Designing a minibinder against a YCII-related protein

How does a small helical protein hold on to a surface where charged and polar side chains lie among prolines, valines and aromatic rings? Burying the greasy groups is favorable, but polar groups that lose their water need new partners. That is the problem posed by this site on a bacterial YCII-related domain-containing protein. None of these binders has been made or assayed; every structure and binding effect is a computed prediction.

Target sequence: MARAQLLQFIYTLEPVRPEVVTDPNVWTEKDEQTFQRHWAYLSKATEEGIVILAGRAQDGQGPAICVFEAKSEAEARTFMESDPFVAEGFARARLHPFRVALQRKQKI

Starting binder, 85 residues: SEIAELFERFEELAEKVEKTDDADYKFNLARMRKHIRRHQARLEAAEKKGPGSEKAQAAREELIAILKSDIEQLQIFLKSLKENQ

Modelled complex:
């Protein structure tokens, strides 16, 4: 029997201080420590197959995003809120139910 | 030393990243270098005050963790460019 089907979600991240997107010199040591934990959090989740895709717009205007799977919206919200960027107040996040409608085949 | 080897690896990758002229990773490299310099200074001060102390060891471990994380990020970026060419 197949396992129960997981649901898909997306969350967006918006920095609380918008200048962190454009000026590397405004990053404090605390900001860098939060980023290091955030990177580790998403890297592990990606390795485990929880995160489908994480990325950020490079134009200074578009969002940073995380597309992932969870059993319920409640679990998805817990996953989002556990992201150190969110938990430590570096960024605000918004959660949406999501569907990966199209995905290119895996390159070898 | 492990730190010396990690610095050599970081600078190798940073040079490759700089050659890409990618604005996003130029930004990231500036952040990385500033953060590394902060922790290099902290380790140097801690070792001067108390060689082999717990504070010096903690500072060493933190710098190692930072370098490993930055190396991983640079490697992933460079790999993504190769796969998308």
């Amino acid at each position: 029997m197949a396992r129960a089907q997981l649901l898909q979600f997306i969350y967006t991240l918006e920095p609380v201080r918008p200048e962190v997107v454009t000026d590397p010199n405004v990053w404090t040591e605390k900001d860098e420590q939060t980023f290091q934990r955030h990177w580790a959090y998403l890297s592990k989740a990606t390795e485990e197959g929880i995160v489908i895709l994480a990325g950020r717009a490079q134009d200074g205007q578009g969002p940073a995003i995380c597309v992932f799977e969870a059993k319920s919206e409640a679990e998805a919200r817990t996953f989002m809120e556990s992201d150190p960027f969110v938990a430590e107040g570096f960024a605000r996040a918004r959660l949406h139910p999501f569907r990966v409608a199209l995905q290119r085949k895996q390159k070898i | 030393s492990e730190i010396a080897e990690l610095f050599e690896r970081f600078e190798e990758l940073a040079e490759k990243v700089e050659k890409t002229d990618d604005a996003d990773y130029k930004f990231n490299l500036a952040r990385m270098r500033k953060h590394i310099r902060r922790h290099q200074a902290r380790l140097e001060a801690a070792e001067k005050k108390g060689p082999g102390s717990e504070k010096a060891q903690a500072a060493r471990e933190e710098l190692i963790a930072i370098l490993k994380s930055d190396i991983e990020q640079l490697q992933i970026f460079l790999k993504s460019l190769k796969e998308n060419q």

The binder meets the target mainly through its second helix (the stretch from position 24 to 42) and its third (62 onward). Each round makes substitutions in the reference, the best design so far, and is compared with it. Residues belong to the binder unless assigned to the target.

Round 1. What comes of D to E at position 24, I to T at 76 and N to S at 84? D24 forms a salt bridge with target R56 and rests against target Q58, I76 lies on target W39, and N84 grazes the target's tail. Prediction: the modelled interface improves, and all three substitutions enter the reference. E24 trades the salt bridge for a hydrogen bond to target Q58, T76 stays on the tryptophan, and F27 picks up target W27. Glutamate's extra reach may help, though the credit cannot be divided.

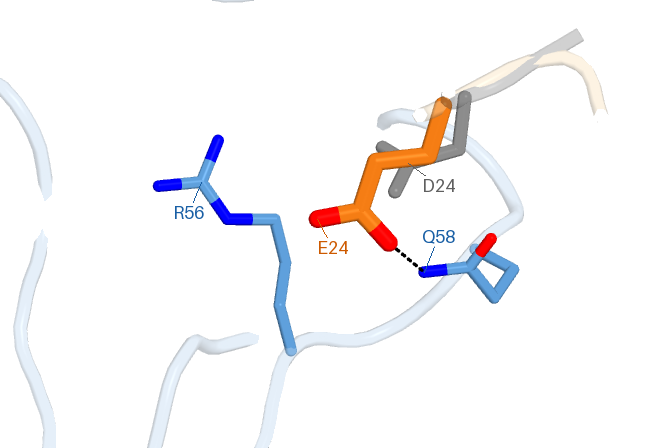
D to E at position 24 beside target R56 and Q58, with the old side chain gray, the new one orange and target residues blue. Each close-up shows one of several predicted models, with close polar atoms joined by dashes; the discussion ignores those that don't recur across predictions.

Round 2. How does the binder take R to T at position 38, E to I at 62 and E to L at 72? R38 leans on target E29, E62 sits near that same negative charge, and E72 skims target W39 and S43. Prediction: a loss. T38 and I62 make no lasting contact, and L72 only brushes the tryptophan. Removing a likely repulsion evidently does not offset the other changes.

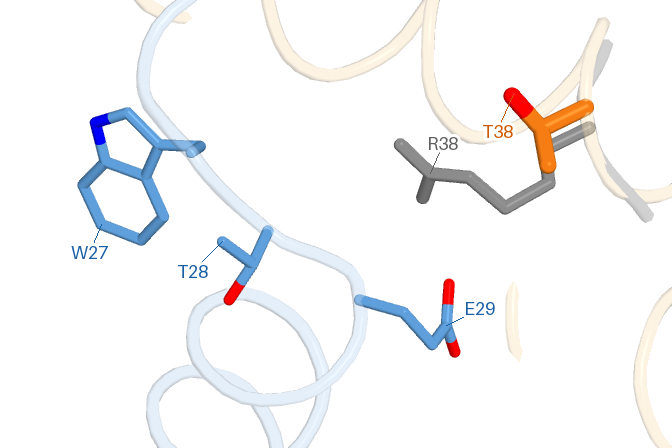
R to T at position 38 near target W27, T28 and E29.

Round 3. What about F to Y at position 27, R to M at 31 and Q to F at 73? F27 covers target V21 to P24 and W27. R31 lies against target P24 and W27 and pairs with target E32, while Q73 rests on target F35 and W39. Prediction: the complex is strongly destabilized, with no reliable binding arrangement. Methionine cannot form arginine's salt bridge, but any of the three could be responsible.

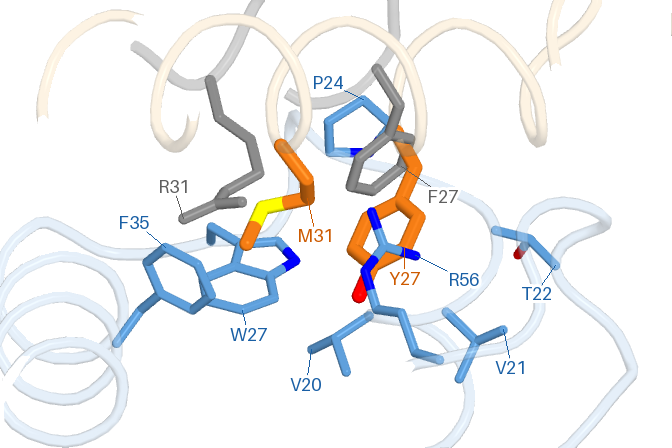
F to Y at position 27 and R to M at 31 among target V21, P24, W27 and F35.

Round 4. What follows from R to I at position 38, E to Q at 72 and E to Q at 83? R38 contacts target E29, whereas E72 and E83 only graze target W39 and K107, respectively. Prediction: roughly neutral, so the reference stands. I38 loses contact, but Q72 hydrogen-bonds to target W39 and E62 to target Q33. The new bonds may compensate, or R38 may be dispensable here.

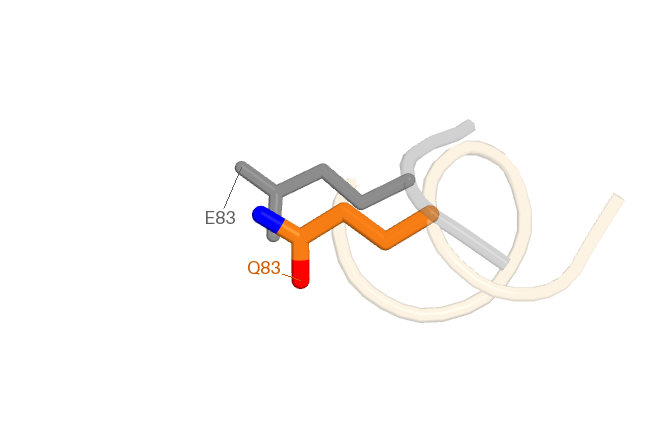
E to Q at position 83, with no target residue close enough to draw.

Round 5. Next, what of A to E at position 23, H to L at 39 and E to R at 62? A23 has no steady partner, H39 hydrogen-bonds to target E29, and E62 lies near that acid. Prediction: a large loss. R62 gains a salt bridge to target E29 and contacts with target Q33 and Q36, while L39 gives up the hydrogen bond and E23 finds no partner. An attractive new charge pair does not guarantee a better design.

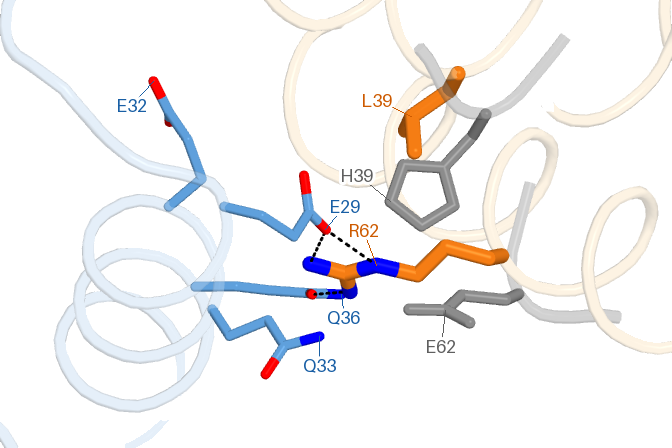
E to R at position 62 and H to L at 39 with target E29, E32, Q33 and Q36.

Round 6. How do F to M at position 27, R to Y at 42 and Q to K at 73 fare? F27 spans the patch around target P24, R42 pairs with target E29, and Q73 lies on target F35 and W39. Prediction: the modelled interface deteriorates sharply. K73 keeps its neighbors, but M27 reaches only target T22 and P24, and Y42 loses contact. Thinner packing and the missing salt bridge probably both count.

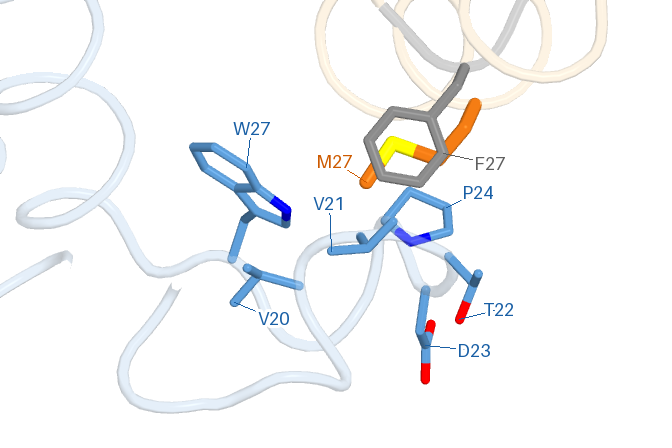
F to M at position 27 against target V20 to P24 and W27.

Round 7. What happens with K to A at position 19, E to D at 24 and R to E at 42? K19 makes no regular contact, E24 bonds to target Q58, and R42 pairs with target E29. Prediction: the set is deleterious. D24 recovers the salt bridge to target R56, but E42 has no partner, as expected when an acid replaces a base facing another acid.

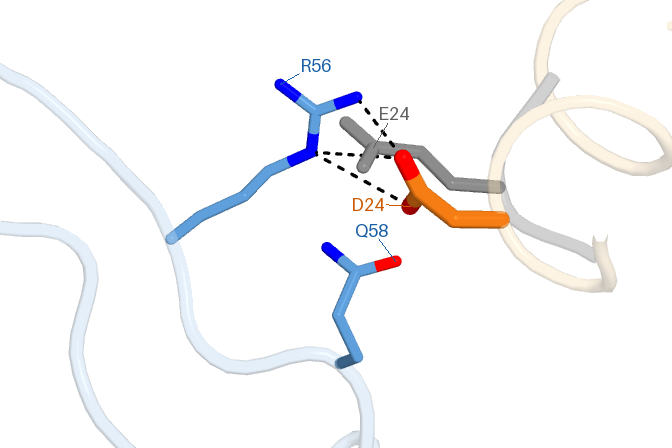
E to D at position 24 beside target R56 and Q58.

Round 8. And E to D at position 24 with Q to V at 73 and F to L at 77? E24 engages target Q58, Q73 meets target F35 and W39, and F77 has no steady target contact. Prediction: these destabilize the complex. D24 pairs with target R56, and V73 still meets both rings. F27 slips off target W27, but that also happens in neutral round 4, so the contacts leave the cause unclear.

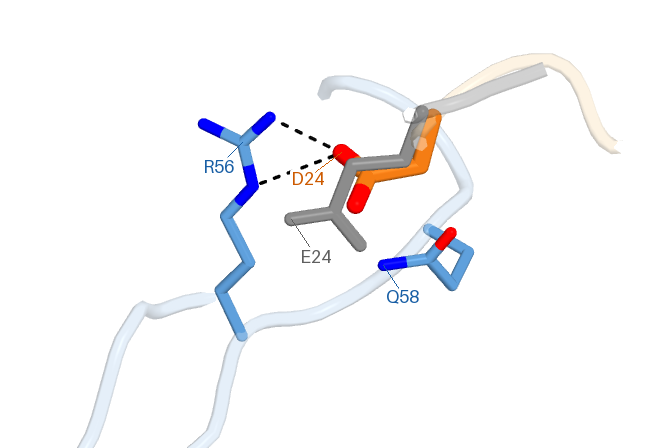
Target R56 and Q58 around the E to D substitution at position 24.

Round 9. Where do R to K at position 38, R to H at 42 and S to D at 69 lead? Both arginines contact target E29, and S69 sits against target Q36. Prediction: a loss. K38 forms a salt bridge with target E29, H42 loses contact, and D69 keeps serine's neighbor. A bridge from position 38 may be an inadequate replacement for the one from 42.

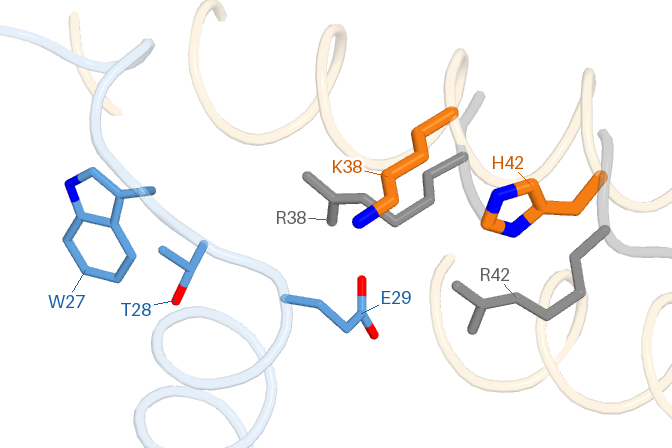
R to K at position 38 and R to H at 42 near target W27, T28 and E29.

Round 10. What is the effect of E to M at position 24, F to A at 27 and R to Q at 38? The original residues meet target Q58, the patch around target P24, and target E29, respectively. Prediction: strongly deleterious. M24 settles against target V21, R56 and Q58, but A27 scarcely reaches the patch and Q38 makes no steady contact. Losing the ring's broad nonpolar face is a likely cause.

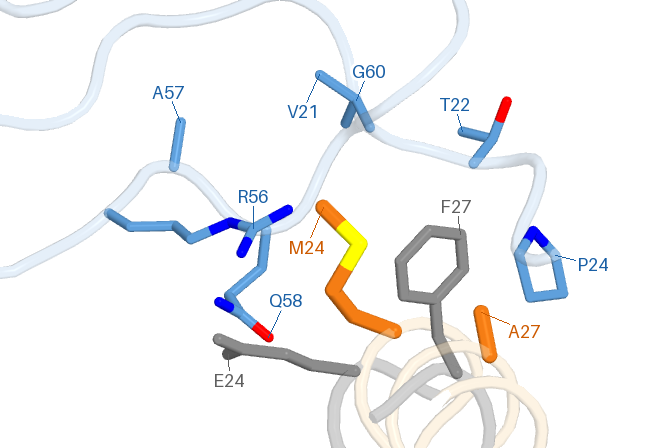
F to A at position 27 and E to M at 24 with target V21, T22, P24, R56 and Q58.

Round 11. How about R to Q at position 31, S to M at 69 and Q to N at 73? R31 bridges to target E32 beside target P24 and W27, S69 touches target Q36, and Q73 rests on target F35 and W39. Prediction: a severe loss, leaving no dependable model of the complex. As in round 3, positions 31 and 73 change together, so their effects cannot be separated.

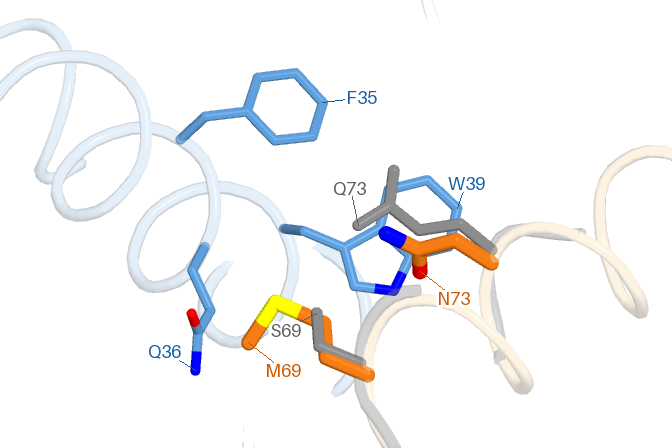
Q to N at position 73 and S to M at 69, laid onto the earlier design's pose by target F35, Q36 and W39.

Round 12. What results from E to D at position 24, R to E at 42 and E to A at 83? E24 bonds to target Q58, R42 pairs with target E29, and E83 brushes target K107. Prediction: the modelled interface deteriorates. D24 again finds target R56, E42 finds nothing, and A83 remains marginal. The echo of round 7 points toward the two shared substitutions.

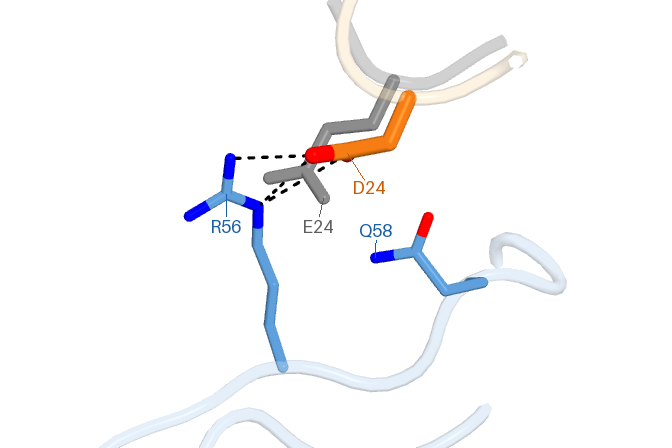
Position 24, changed from E to D, next to target R56 and Q58.

Round 13. What do K to R at position 34, H to V at 39 and E to D at 72 bring? K34 hydrogen-bonds to the backbone of target N25, H39 bonds to target E29, and E72 skims target W39 and S43. Prediction: the trio stabilizes the complex and is carried into the reference. R34 bonds to the backbone of target N25 and W27, R38 also reaches that W27 backbone, and D72 bonds to target W39. Arginine's branched tip suits exposed backbone carbonyls, and these bonds plausibly outweigh the one V39 gives up.

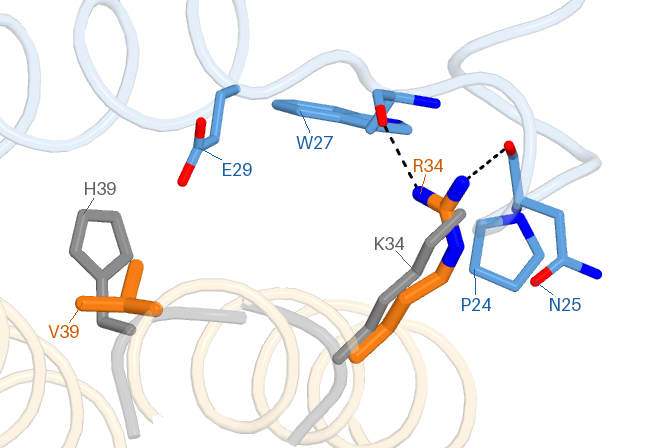
K to R at position 34 and H to V at 39 with target P24, N25, W27 and E29.

Round 14. How does this reference respond to E to D at position 24, E to F at 62 and I to T at 66? E24 now both pairs with target R56 and bonds to target Q58. E62 neighbors target E29, and I66 grazes target Q36. Prediction: a loss. F62 lies on target Q33 and T66 bonds to target Q36, but R38 leaves target E29. D24 keeps its salt bridge without the hydrogen bond, perhaps because it is too short for both.

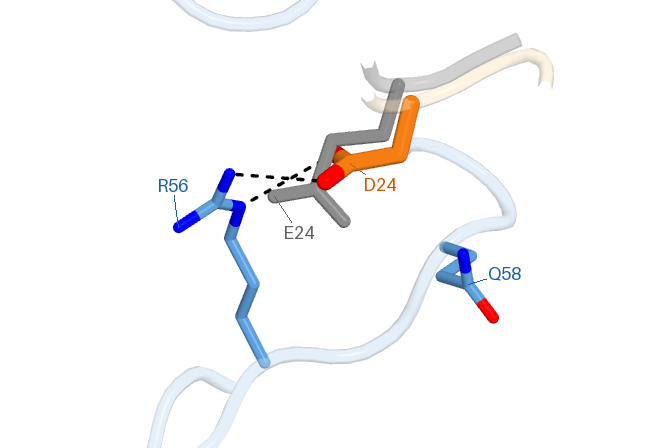
E to D at position 24 with target R56 and Q58.

Round 15. What of R to K at position 38, R to Q at 42 and Q to L at 73? R38 contacts target E29 and the backbone of target W27, R42 pairs with that acid, and Q73 lies on target F35 and W39. Prediction: the complex is greatly destabilized. L73 retains both rings, but K38 only brushes target W27 and Q42 disengages. The lost arginine bonds offer the likeliest explanation.

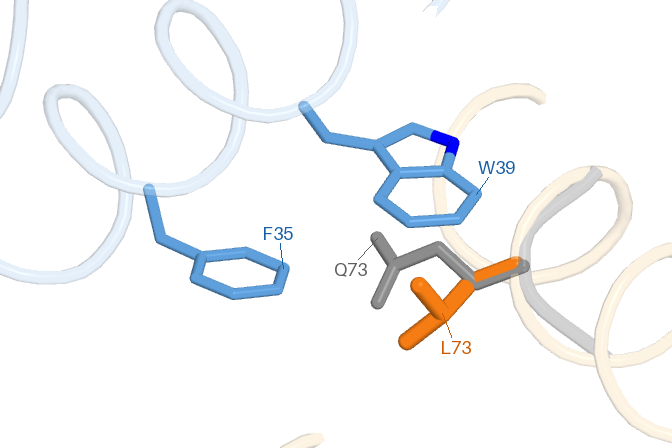
Q to L at position 73 against target F35 and W39.

Round 16. What happens on changing R to K at position 42, D to R at 72 and E to F at 83? R42 pairs with target E29, D72 bonds to target W39, and E83 has no steady partner. Prediction: deleterious. None of the new side chains holds a contact. Even lysine misses the salt bridge, suggesting that arginine's reach and shape matter alongside its charge.

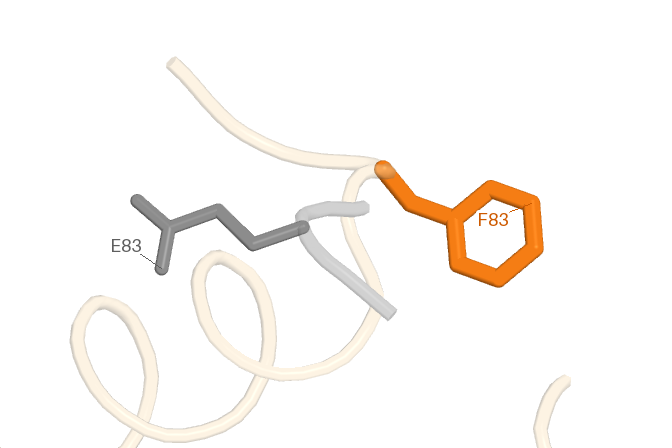
E to F at position 83, with the old binder laid onto the new pose and no target residue close enough to draw.

Round 17. How do A to P at position 30, R to M at 34 and R to Y at 38 play out? A30 sits against target P24, R34 bonds to the backbone of target N25 and W27, and R38 to that of target W27. Prediction: a large loss, with no trustworthy placement of the binder. Proline may distort the second helix, and neither of the other replacements offers arginine's array of hydrogen-bond donors.

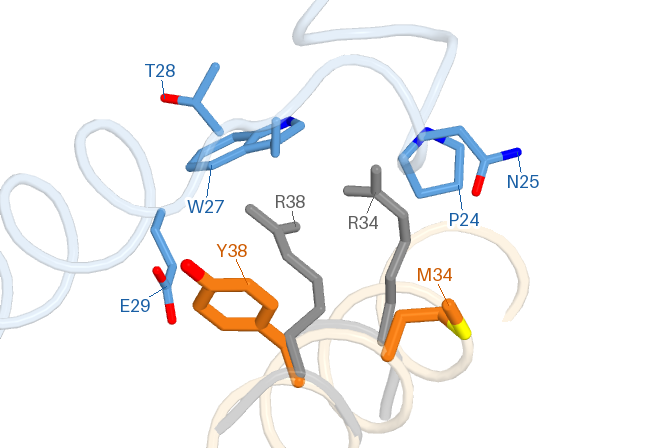
R to M at position 34 and R to Y at 38, laid onto the earlier design's pose near target P24, N25, W27 and E29.

Round 18. What about F to Q at position 27, R to A at 31 and V to F at 39? F27 covers target V21 to P24, R31 meets target P24, W27 and E32, and V39 skims target E29. Prediction: severely deleterious, and the binder's position becomes uncertain. Removing both large side chains around target P24 probably strips away its main support, though F39 may contribute.

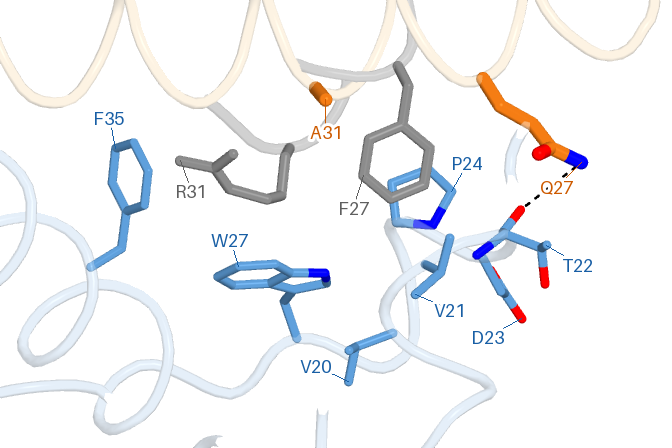
F to Q at position 27 and R to A at 31 near target V20 to P24, W27 and F35.

Round 19. What follows from E to D at position 24, V to L at 39 and D to E at 72? E24 engages target R56 and Q58, V39 grazes target E29, and D72 bonds to target W39. Prediction: the modelled interface deteriorates steeply. The hydrogen bonds from positions 24 and 72 disappear, although D22 and S69 gain others. L39 also features in the large loss of round 5, hinting at a poor fit that its faint contact does not explain.

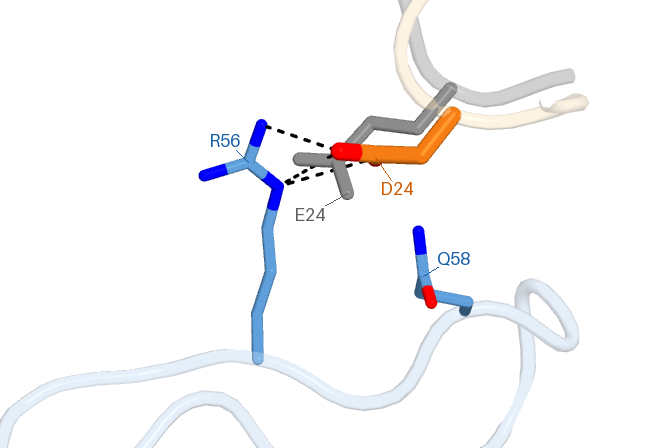
The E to D substitution at position 24, shown with target R56 and Q58.

The best design overall is that of round 13, a predicted gain over the start with a confidently modelled interface. It carries E24, R34, V39, D72, T76 and S84.

Final binder: SEIAELFERFEELAEKVEKTDDAEYKFNLARMRRHIRRVQARLEAAEKKGPGSEKAQAAREELIAILKSDIDQLQTFLKSLKESQ

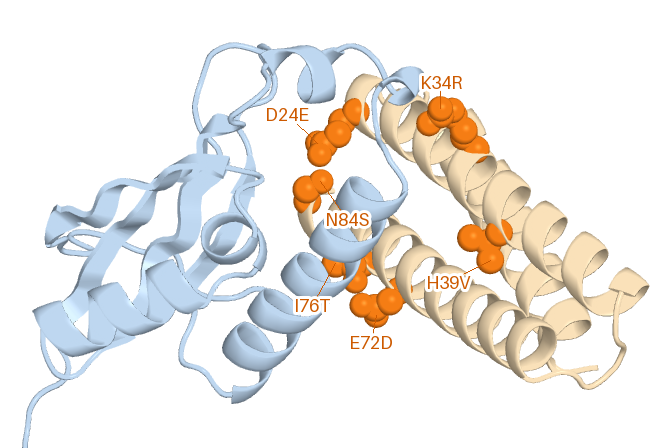
The whole final complex, with the target pale blue, the binder pale orange and side chains that differ from the start as orange spheres.

What does this target want? Substitutions always come in groups, so each preference is an inference. The predictions favor a nonpolar ring, F27, over target V21 to P24, with A30 alongside and R31 lying on target P24 and W27 while pairing with target E32. Every variant that replaces F27 or R31 suffers a large predicted loss.

Around that center, the predictions favor long polar side chains: E24 reaching target R56 and Q58, R34 bonding to the backbone of target N25 and W27, and R42 pairing with target E29. R38 adds support, though one replacement is tolerated before it gains its backbone bond. On the third helix, they favor Q73 against target F35 and W39, with T76 on that tryptophan and a hydrogen-bond acceptor, D72, beside it.

They argue against shortening E24, replacing R42 even with lysine, putting leucine or phenylalanine at position 39, and placing proline in the second helix. No variant that swaps Q73 for a greasier side chain comes out ahead, and neither does any that removes the apparent charge clash between E62 and target E29.